# A nanobody against a bacterial NIPSNAP family protein

A phenylalanine on one of the target's helices is the landmark of this binding site, with a histidine on the same helix and a charged strand nearby. The target is a bacterial NIPSNAP family protein, and the binder is a nanobody. Every structure and binding outcome here is computed, and none is measured.

Target sequence: MTMLCIIRYEIDPFQRDAFKHYAEQWGRIIPRCGGHLVGYFLPWQGTNYVGWGLIALESLSAYETYQERLRQDPDAQKNFAFAHEKRFISKEERNFVEVVDGTFDIPAMKP

Starting nanobody: QVQLQESGGGLVQAGGSLRLSCAAAGRTSGLNSMGWFRQAPGKEREFVGTMFEGSGLTYYADSVKGRFIISRDNAKNTVYLQMNSLKPEDTAVYYCAASRRFYLKEEDVAYWGQGTQVTVSS

Co-folded model of the target and the binder:
């Protein structure tokens, strides 16, 4: 069963660039730890402070293995410390949702 | 509702080690961070360290970094604080804390444990 971890971030709008940097680091770290990163998304229109991170999962056991690899990754530790030192995340909400078959098929959007 | 129960406090000689446990009971979904604060007599309660639920990553106060280690047993719903190379200045009541926020800040703590005394003799 394909699942999606949807992370809603409330961020300090004066530190948008710090959140962008944080997301760029996860862009490299998550895949090498076995996560299937769909993407990170910055606020565009609507709010100036809501961002998103979306990670696809094959199973809860895959999620647990992924978390263990993150704990051991030195760059994950640094990125986590960066967030604590800069304090640009005011809130993070994690939701796990079931993907409806046939509706999660985004072709590669490489220009 | 979440209830936090600390155990493992006691008296230990300087240079020694002690492991605190924090068992969480109730519905723990929605908690984003768990960790530890401490309060020495006549002092303000201070942050010790936190573990983020989403990743298992940890962050520590400078005064304990390298000496204290937070870990978790998912099967027992328990978070631990391994305290090594203890100093008399580590003497305090240690509190387990949980928050729905990314950072474990005192003002954002949703649930507190009752506290456990740690005394480090010189």
């Amino acid at each position: 069963m394909t699942m999606l971890c949807i992370i809603r971030y409330e961020i300090d709008p004066f530190q948008r660039d710090a959140f962008k940097h944080y997301a760029e680091q996860w862009g490299r770290i998550i895949p090498r730890c076995g996560g299937h990163l769909v993407g990170y998304f910055l606020p565009w229109q609507g709010t100036n402070y809501v961002g998103w991170g979306l990670i696809a999962l094959e199973s809860l056991s895959a999620y647990e293995t992924y978390q263990e690899r993150l704990r051991q990754d030195p760059d994950a530790q640094k990125n986590f410390a960066f967030a604590h030192e800069k304090r640009f995340i005011s809130k993070e909400e994690r939701n796990f949702v079931e993907v409806v078959d046939g509706t999660f098929d985004i072709p590669a959007m490489k220009p | 509702q979440v209830q936090l129960q600390e155990s493992g406090g006691g008296l230990v000689q300087a240079g020694g080690s002690l492991r605190l446990s924090c068992a969480a009971a109730g519905r723990t979904s929605g908690l984003n961070s768990m960790g530890w604060f401490r309060q020495a007599p006549g002092k303000e309660r201070e942050f010790v360290g936190t573990m983020f639920e989403g990743s298992g990553l940890t962050y520590y106060a400078d005064s304990v970094k390298g000496r204290f280690i937070i870990s978790r047993d998912n099967a027992k719903n328990t978070v631990y604080l391994q305290m090594n190379s203890l100093k008399p200045e580590d003497t305090a009541v240690y509190y387990c804390a949980a928050s729905r926020r990314f950072y474990l800040k005192e003002e954002d703590v949703a649930y507190w444990g009752q506290g456990t005394q740690v005394t480090v003799s010189s």

Numbering is sequential along each chain and follows no antibody scheme. Residues belong to the nanobody unless marked as the target's.

At the start, F52, L57 and Y59 of CDR2 and F102 of CDR3 gather around that phenylalanine, target F80. N32 of CDR1 hydrogen-bonds to the backbone of target E92. Each round mutates the baseline, the best design so far.

## CDR3 and the target's loop

Round 1 makes R100→K/Y103→V/K105→R in CDR3, and predicted affinity increases. Y103 hydrogen-bonds to the backbone of target A83, F88 and I89; valine gives up those bonds but still rests against target H84 and R87. K100 grazes target K91, and R105, like the lysine before it, lies against the similarly charged target R87. Meanwhile Y59 gains a hydrogen bond to target E85, and F102 a backbone bond to target S90. The loops may be settling differently, though no single mutation can take the credit. All three enter the baseline.

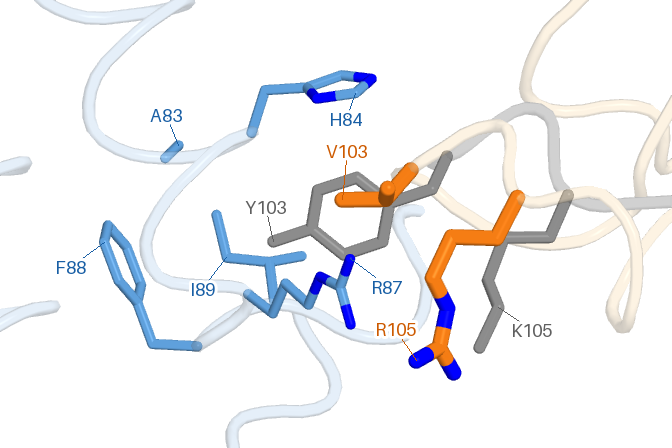
Y103→V/K105→R beside target H84, R87 and I89, with old side chains gray, new ones orange and target residues blue. Only one of the repeated predictions is pictured each time, with dashes for its possible hydrogen bonds; the text counts only contacts that most of the models share.

Round 2 tries M34→I/R101→L, and computed binding goes down sharply. In the baseline, M34 of CDR1 has no lasting target contact and R101 only brushes target S90. The variant cannot be placed reliably, and those sparse contacts do not explain why.

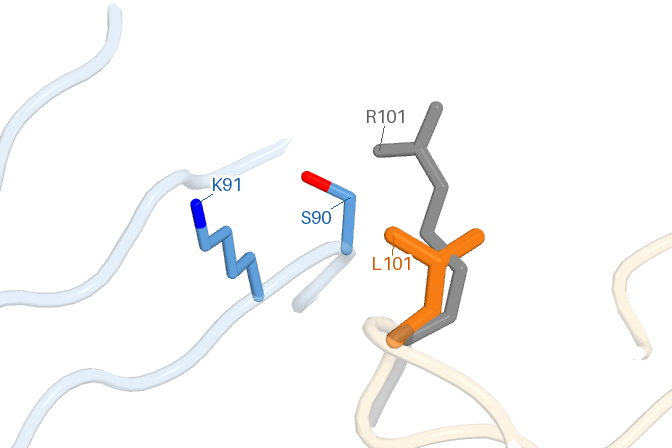
R101→L near target S90 and K91, overlaid on the baseline pose.

With G30→S/R101→L, round 3 is expected to reduce affinity greatly. G30 of CDR1 makes no steady contact, and again no dependable bound structure emerges. Suspicion falls on the shared R101→L, at least on this baseline, but it is not tested alone.

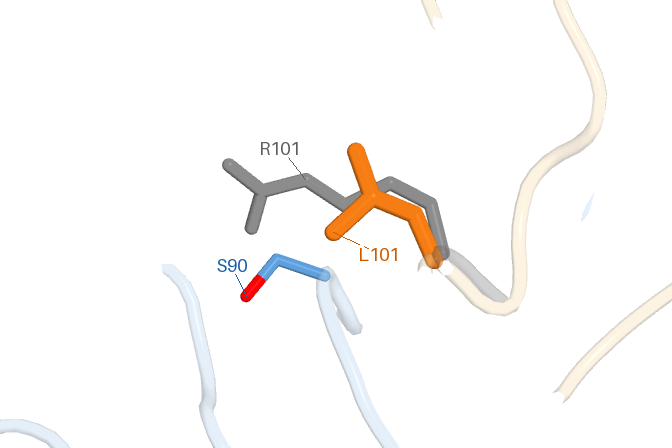
R101→L beside target S90, superimposed on the baseline pose.

## Around target F80 and the neighbouring strand

Round 4 combines G30→S/F52→N, and the modelled interface improves greatly. S30 stays clear of the target. F52 lies against target F80 and E92, whereas asparagine keeps the first contact and hydrogen-bonds to the glutamate. N32 now also touches target K91, and F102 touches target S90 and E92. A small amide plausibly suits this partly charged spot better than a ring, although S30 may contribute indirectly. Both mutations are carried forward.

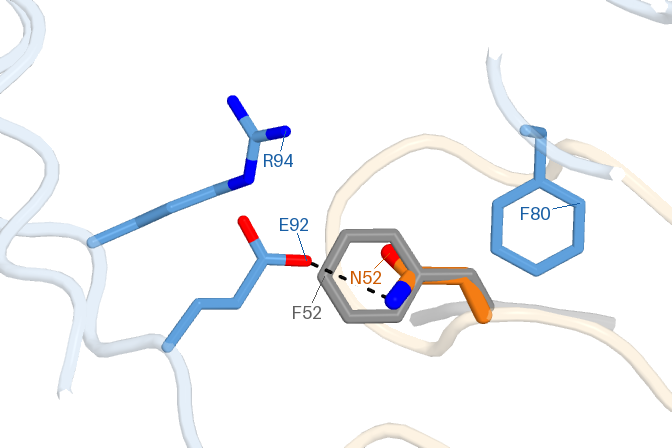
F52→N among target F80, E92 and R94.

Round 5 brings N52→Y/L104→F, and predicted affinity decreases steeply. In the baseline, N52 bonds to target E92 and the backbone of L104, in CDR3, bonds to target H84. The new rings may crowd the interface, but there is no trustworthy pose to confirm this.

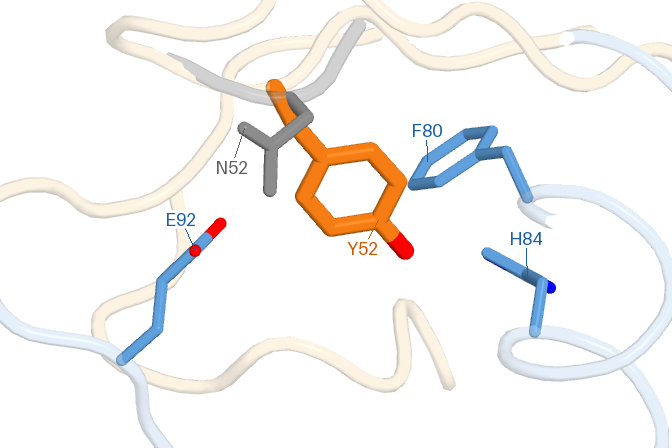
N52→Y with target F80, H84 and E92, overlaid on the baseline pose.

After K100→R/R101→L in round 6, computed binding is essentially unchanged, and the baseline stays. Position 100 still skims target S90 and K91, while L101 settles against target K91. Leucine is therefore tolerable at 101 in this setting. N52 also loses its bond to target E92, which suggests that this bond alone does not account for round 4.

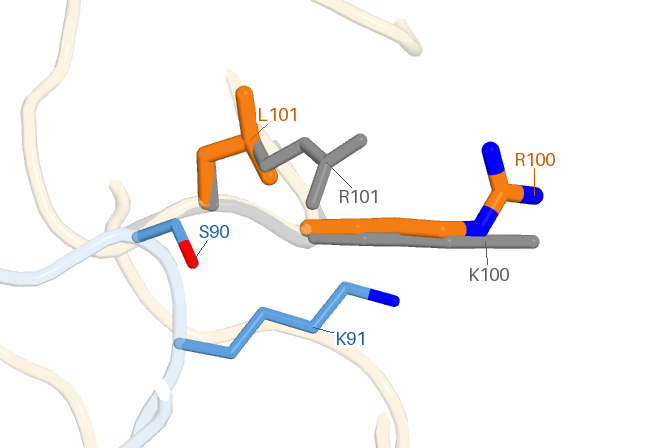
K100→R/R101→L next to target S90 and K91.

Round 7 introduces L57→A/F102→L/L104→Y, and the modelled interface deteriorates severely. In the baseline, L57 fills a largely hydrophobic patch of target W26, L70, A76, Q77 and F80. F102 spans target F80, A83, I89, S90 and E92. Shrinking both probably removes important packing, though tyrosine could also disturb the backbone bond from position 104 to target H84. The variant's placement is too uncertain to say.

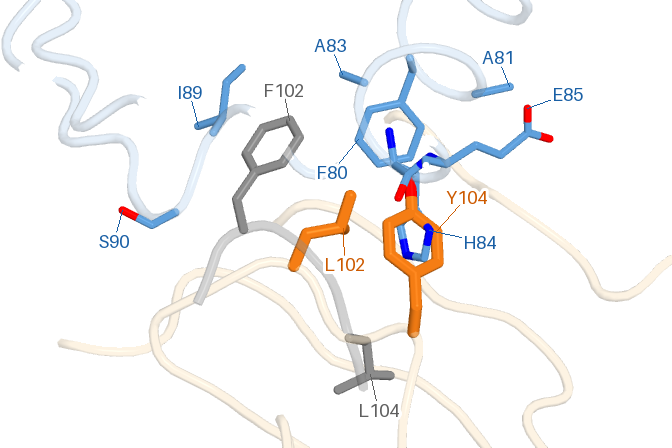
F102→L/L104→Y near target F80, H84 and I89, laid onto the baseline pose.

Round 8 spreads N32→D/S55→P/V103→I across the three CDRs, and predicted affinity decreases greatly. D32 keeps the bond to the backbone of target E92, and I103 keeps valine's partners. Where S55 only grazes the surface, proline touches target L70 and makes a backbone bond to target R71. The losses lie elsewhere, in the bonds from N52 to target E92 and from L104 to target H84, so the cost may come from shifted loops.

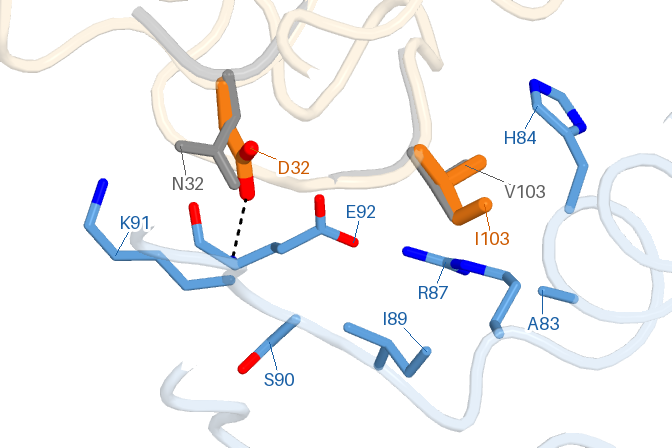
V103→I/N32→D with target H84, R87, K91 and E92.

## CDR2 along the helices

In round 9, G56→E/Y59→Q is expected to reduce affinity. E56 turns a faint contact with target R71 into a salt bridge. Q59 still meets target F80 and A81, but lacks tyrosine's packing against target H84 and E85 and its hydrogen bond to the latter. The new charge pair apparently cannot replace the reach of the ring and its hydroxyl.

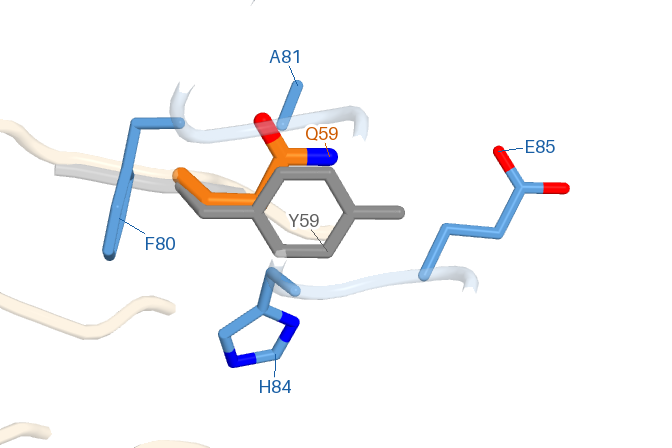
Y59→Q against target F80, A81, H84 and E85.

Round 10 tests S55→E/L57→Y/K100→E, and computed binding goes down a long way. E55 forms a salt bridge with target R94 but also sits near the negative target E92. Y57 retains leucine's partners except target Q77, and position 100 remains marginal. Y59 loses target F80, F102 loses its packing against target S90, and L104 loses its bond to target H84. Repulsion and extra bulk are both plausible causes.

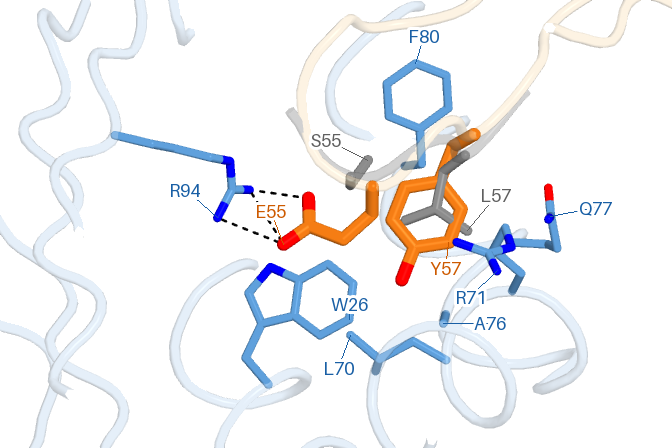
L57→Y/S55→E with target W26, L70, F80 and R94.

Round 11 applies G54→P/G56→F/F102→Y, and the modelled interface deteriorates markedly. Both glycines hardly meet the target, whereas P54 contacts target Q67, E92 and R94, and F56 leans on target Q67. Y102 keeps phenylalanine's contacts and adds a hydrogen bond to target Y22. However, T50 loses target H84, L57 loses target A76, and N52 loses its bond to target E92. The added bulk may displace CDR2.

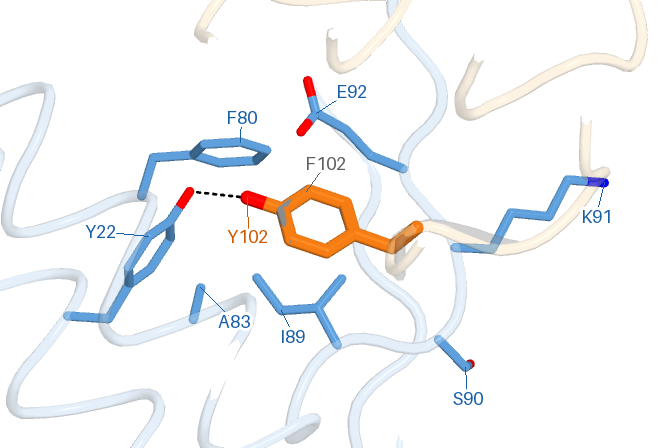
F102→Y among target Y22, F80, I89 and S90.

## CDR3 beside target H84 and R87

With V103→P/R105→K in round 12, predicted affinity decreases sharply. Neither new side chain packs against target R87, although K105 remains near its positive charge. N52 gains a bond to target R94 and F102 reaches target H84, but N32, T50 and F102 each lose other packing. Proline's constrained backbone may reshape the loop, though its effect is not isolated.

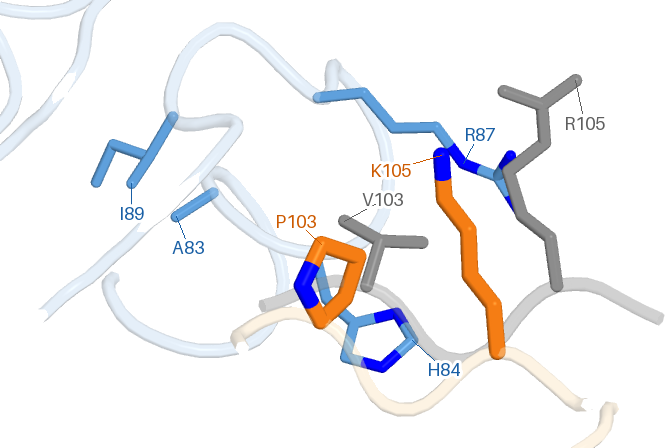
V103→P/R105→K beside target H84 and R87.

Round 13 makes K100→L/V103→H, and computed binding goes down. L100 stays peripheral. H103 preserves the contacts with target H84 and R87 and adds a hydrogen bond to the backbone of target I89. These contacts do not explain the decline, but as with the original tyrosine, such bonding brings no evident advantage.

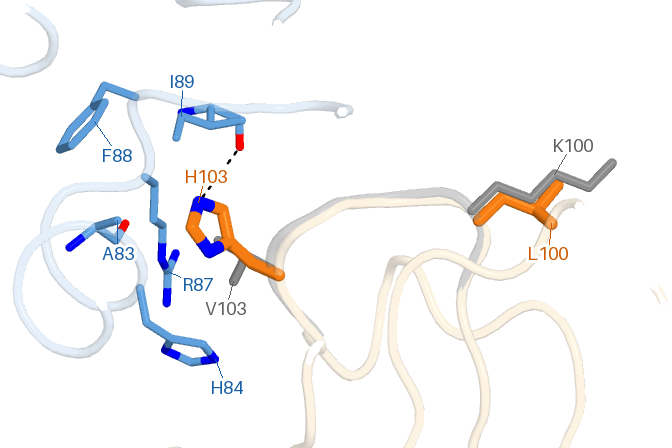
V103→H/K100→L with target H84, R87 and I89.

## CDR2 and the rim of CDR3

Round 14, N52→M/G54→Q/L57→F, is expected to reduce affinity. M52 still touches target F80 but cannot reproduce the amide's bond to target E92. Q54 bonds to the backbone of target R94, and F57 exchanges target Q77 for target R71. S55 gains a backbone bond to that same R71, while L104 loses its bond to target H84. Larger CDR2 side chains again seem to rearrange the fit without benefiting it.

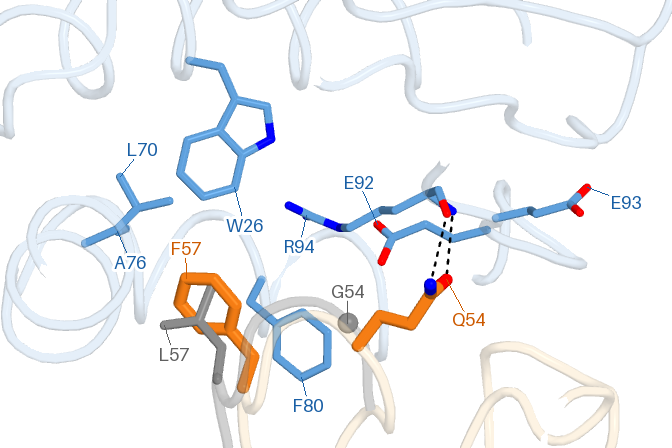
L57→F/G54→Q near target W26, L70, F80 and R94.

Round 15 pairs G54→S/L104→K, and the modelled interface deteriorates greatly. In the baseline, G54 lightly touches target Y63, Q67 and R94, and L104 bonds to target H84. No reliable pose results, so lost glycine flexibility and an unsuitable charge at 104 remain conjectures.

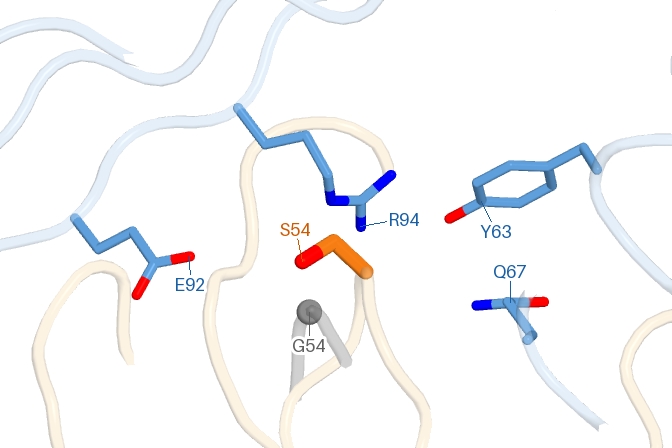
G54→S among target Y63, Q67, E92 and R94.

Round 16 makes L57→N/Y59→K/L104→F, and predicted affinity decreases steeply. The model finds no convincing arrangement for the complex. Polar replacements for L57 and Y59 probably suit the hydrophobic surface around target F80 poorly, and the mutation beside target H84 may add to the cost.

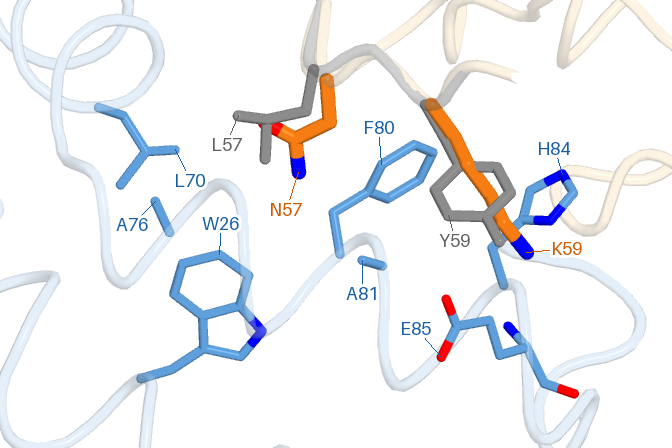
L57→N/Y59→K with target W26, F80, H84 and E85, overlaid on the baseline pose.

## The whole interface

The best design is the baseline from round 4, which carries G30→S/F52→N/R100→K/Y103→V/K105→R. Together these mutations are expected to enhance affinity greatly over the start, and the interface is predicted with confidence.

Final nanobody: QVQLQESGGGLVQAGGSLRLSCAAAGRTSSLNSMGWFRQAPGKEREFVGTMNEGSGLTYYADSVKGRFIISRDNAKNTVYLQMNSLKPEDTAVYYCAASKRFVLREEDVAYWGQGTQVTVSS

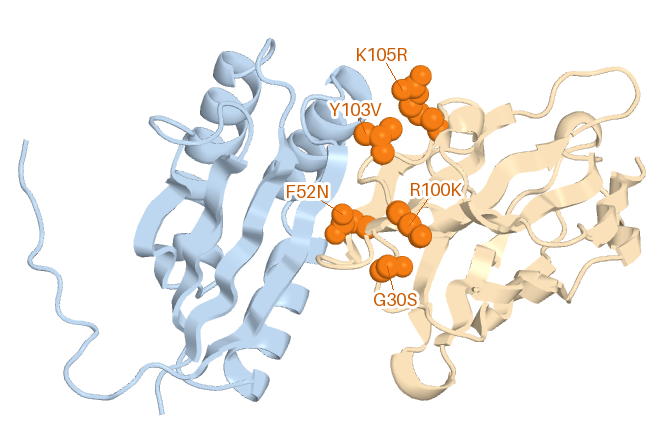
The final complex, with the target pale blue, the nanobody pale orange and side chains that differ from the start as orange spheres.

The predictions favor a binder that surrounds target F80 with leucine at 57 toward the hydrophobic patch, tyrosine at 59 reaching target H84 and E85, and phenylalanine at 102 between helix and strand. They prefer a small amide at 52 and compact valine at 103. Hydrogen bonds involving backbone atoms link N32 to target E92, F102 to target S90 and L104 to target H84.

They disfavor bulkier replacements at 54 to 56, proline at 103, and every variant that replaces L57, Y59, F102 or L104. Since the mutations always come in groups, these preferences are inferences. In these models, a new salt bridge or hydrogen bond at the rim does not pay when established contacts around target F80 and H84 are lost.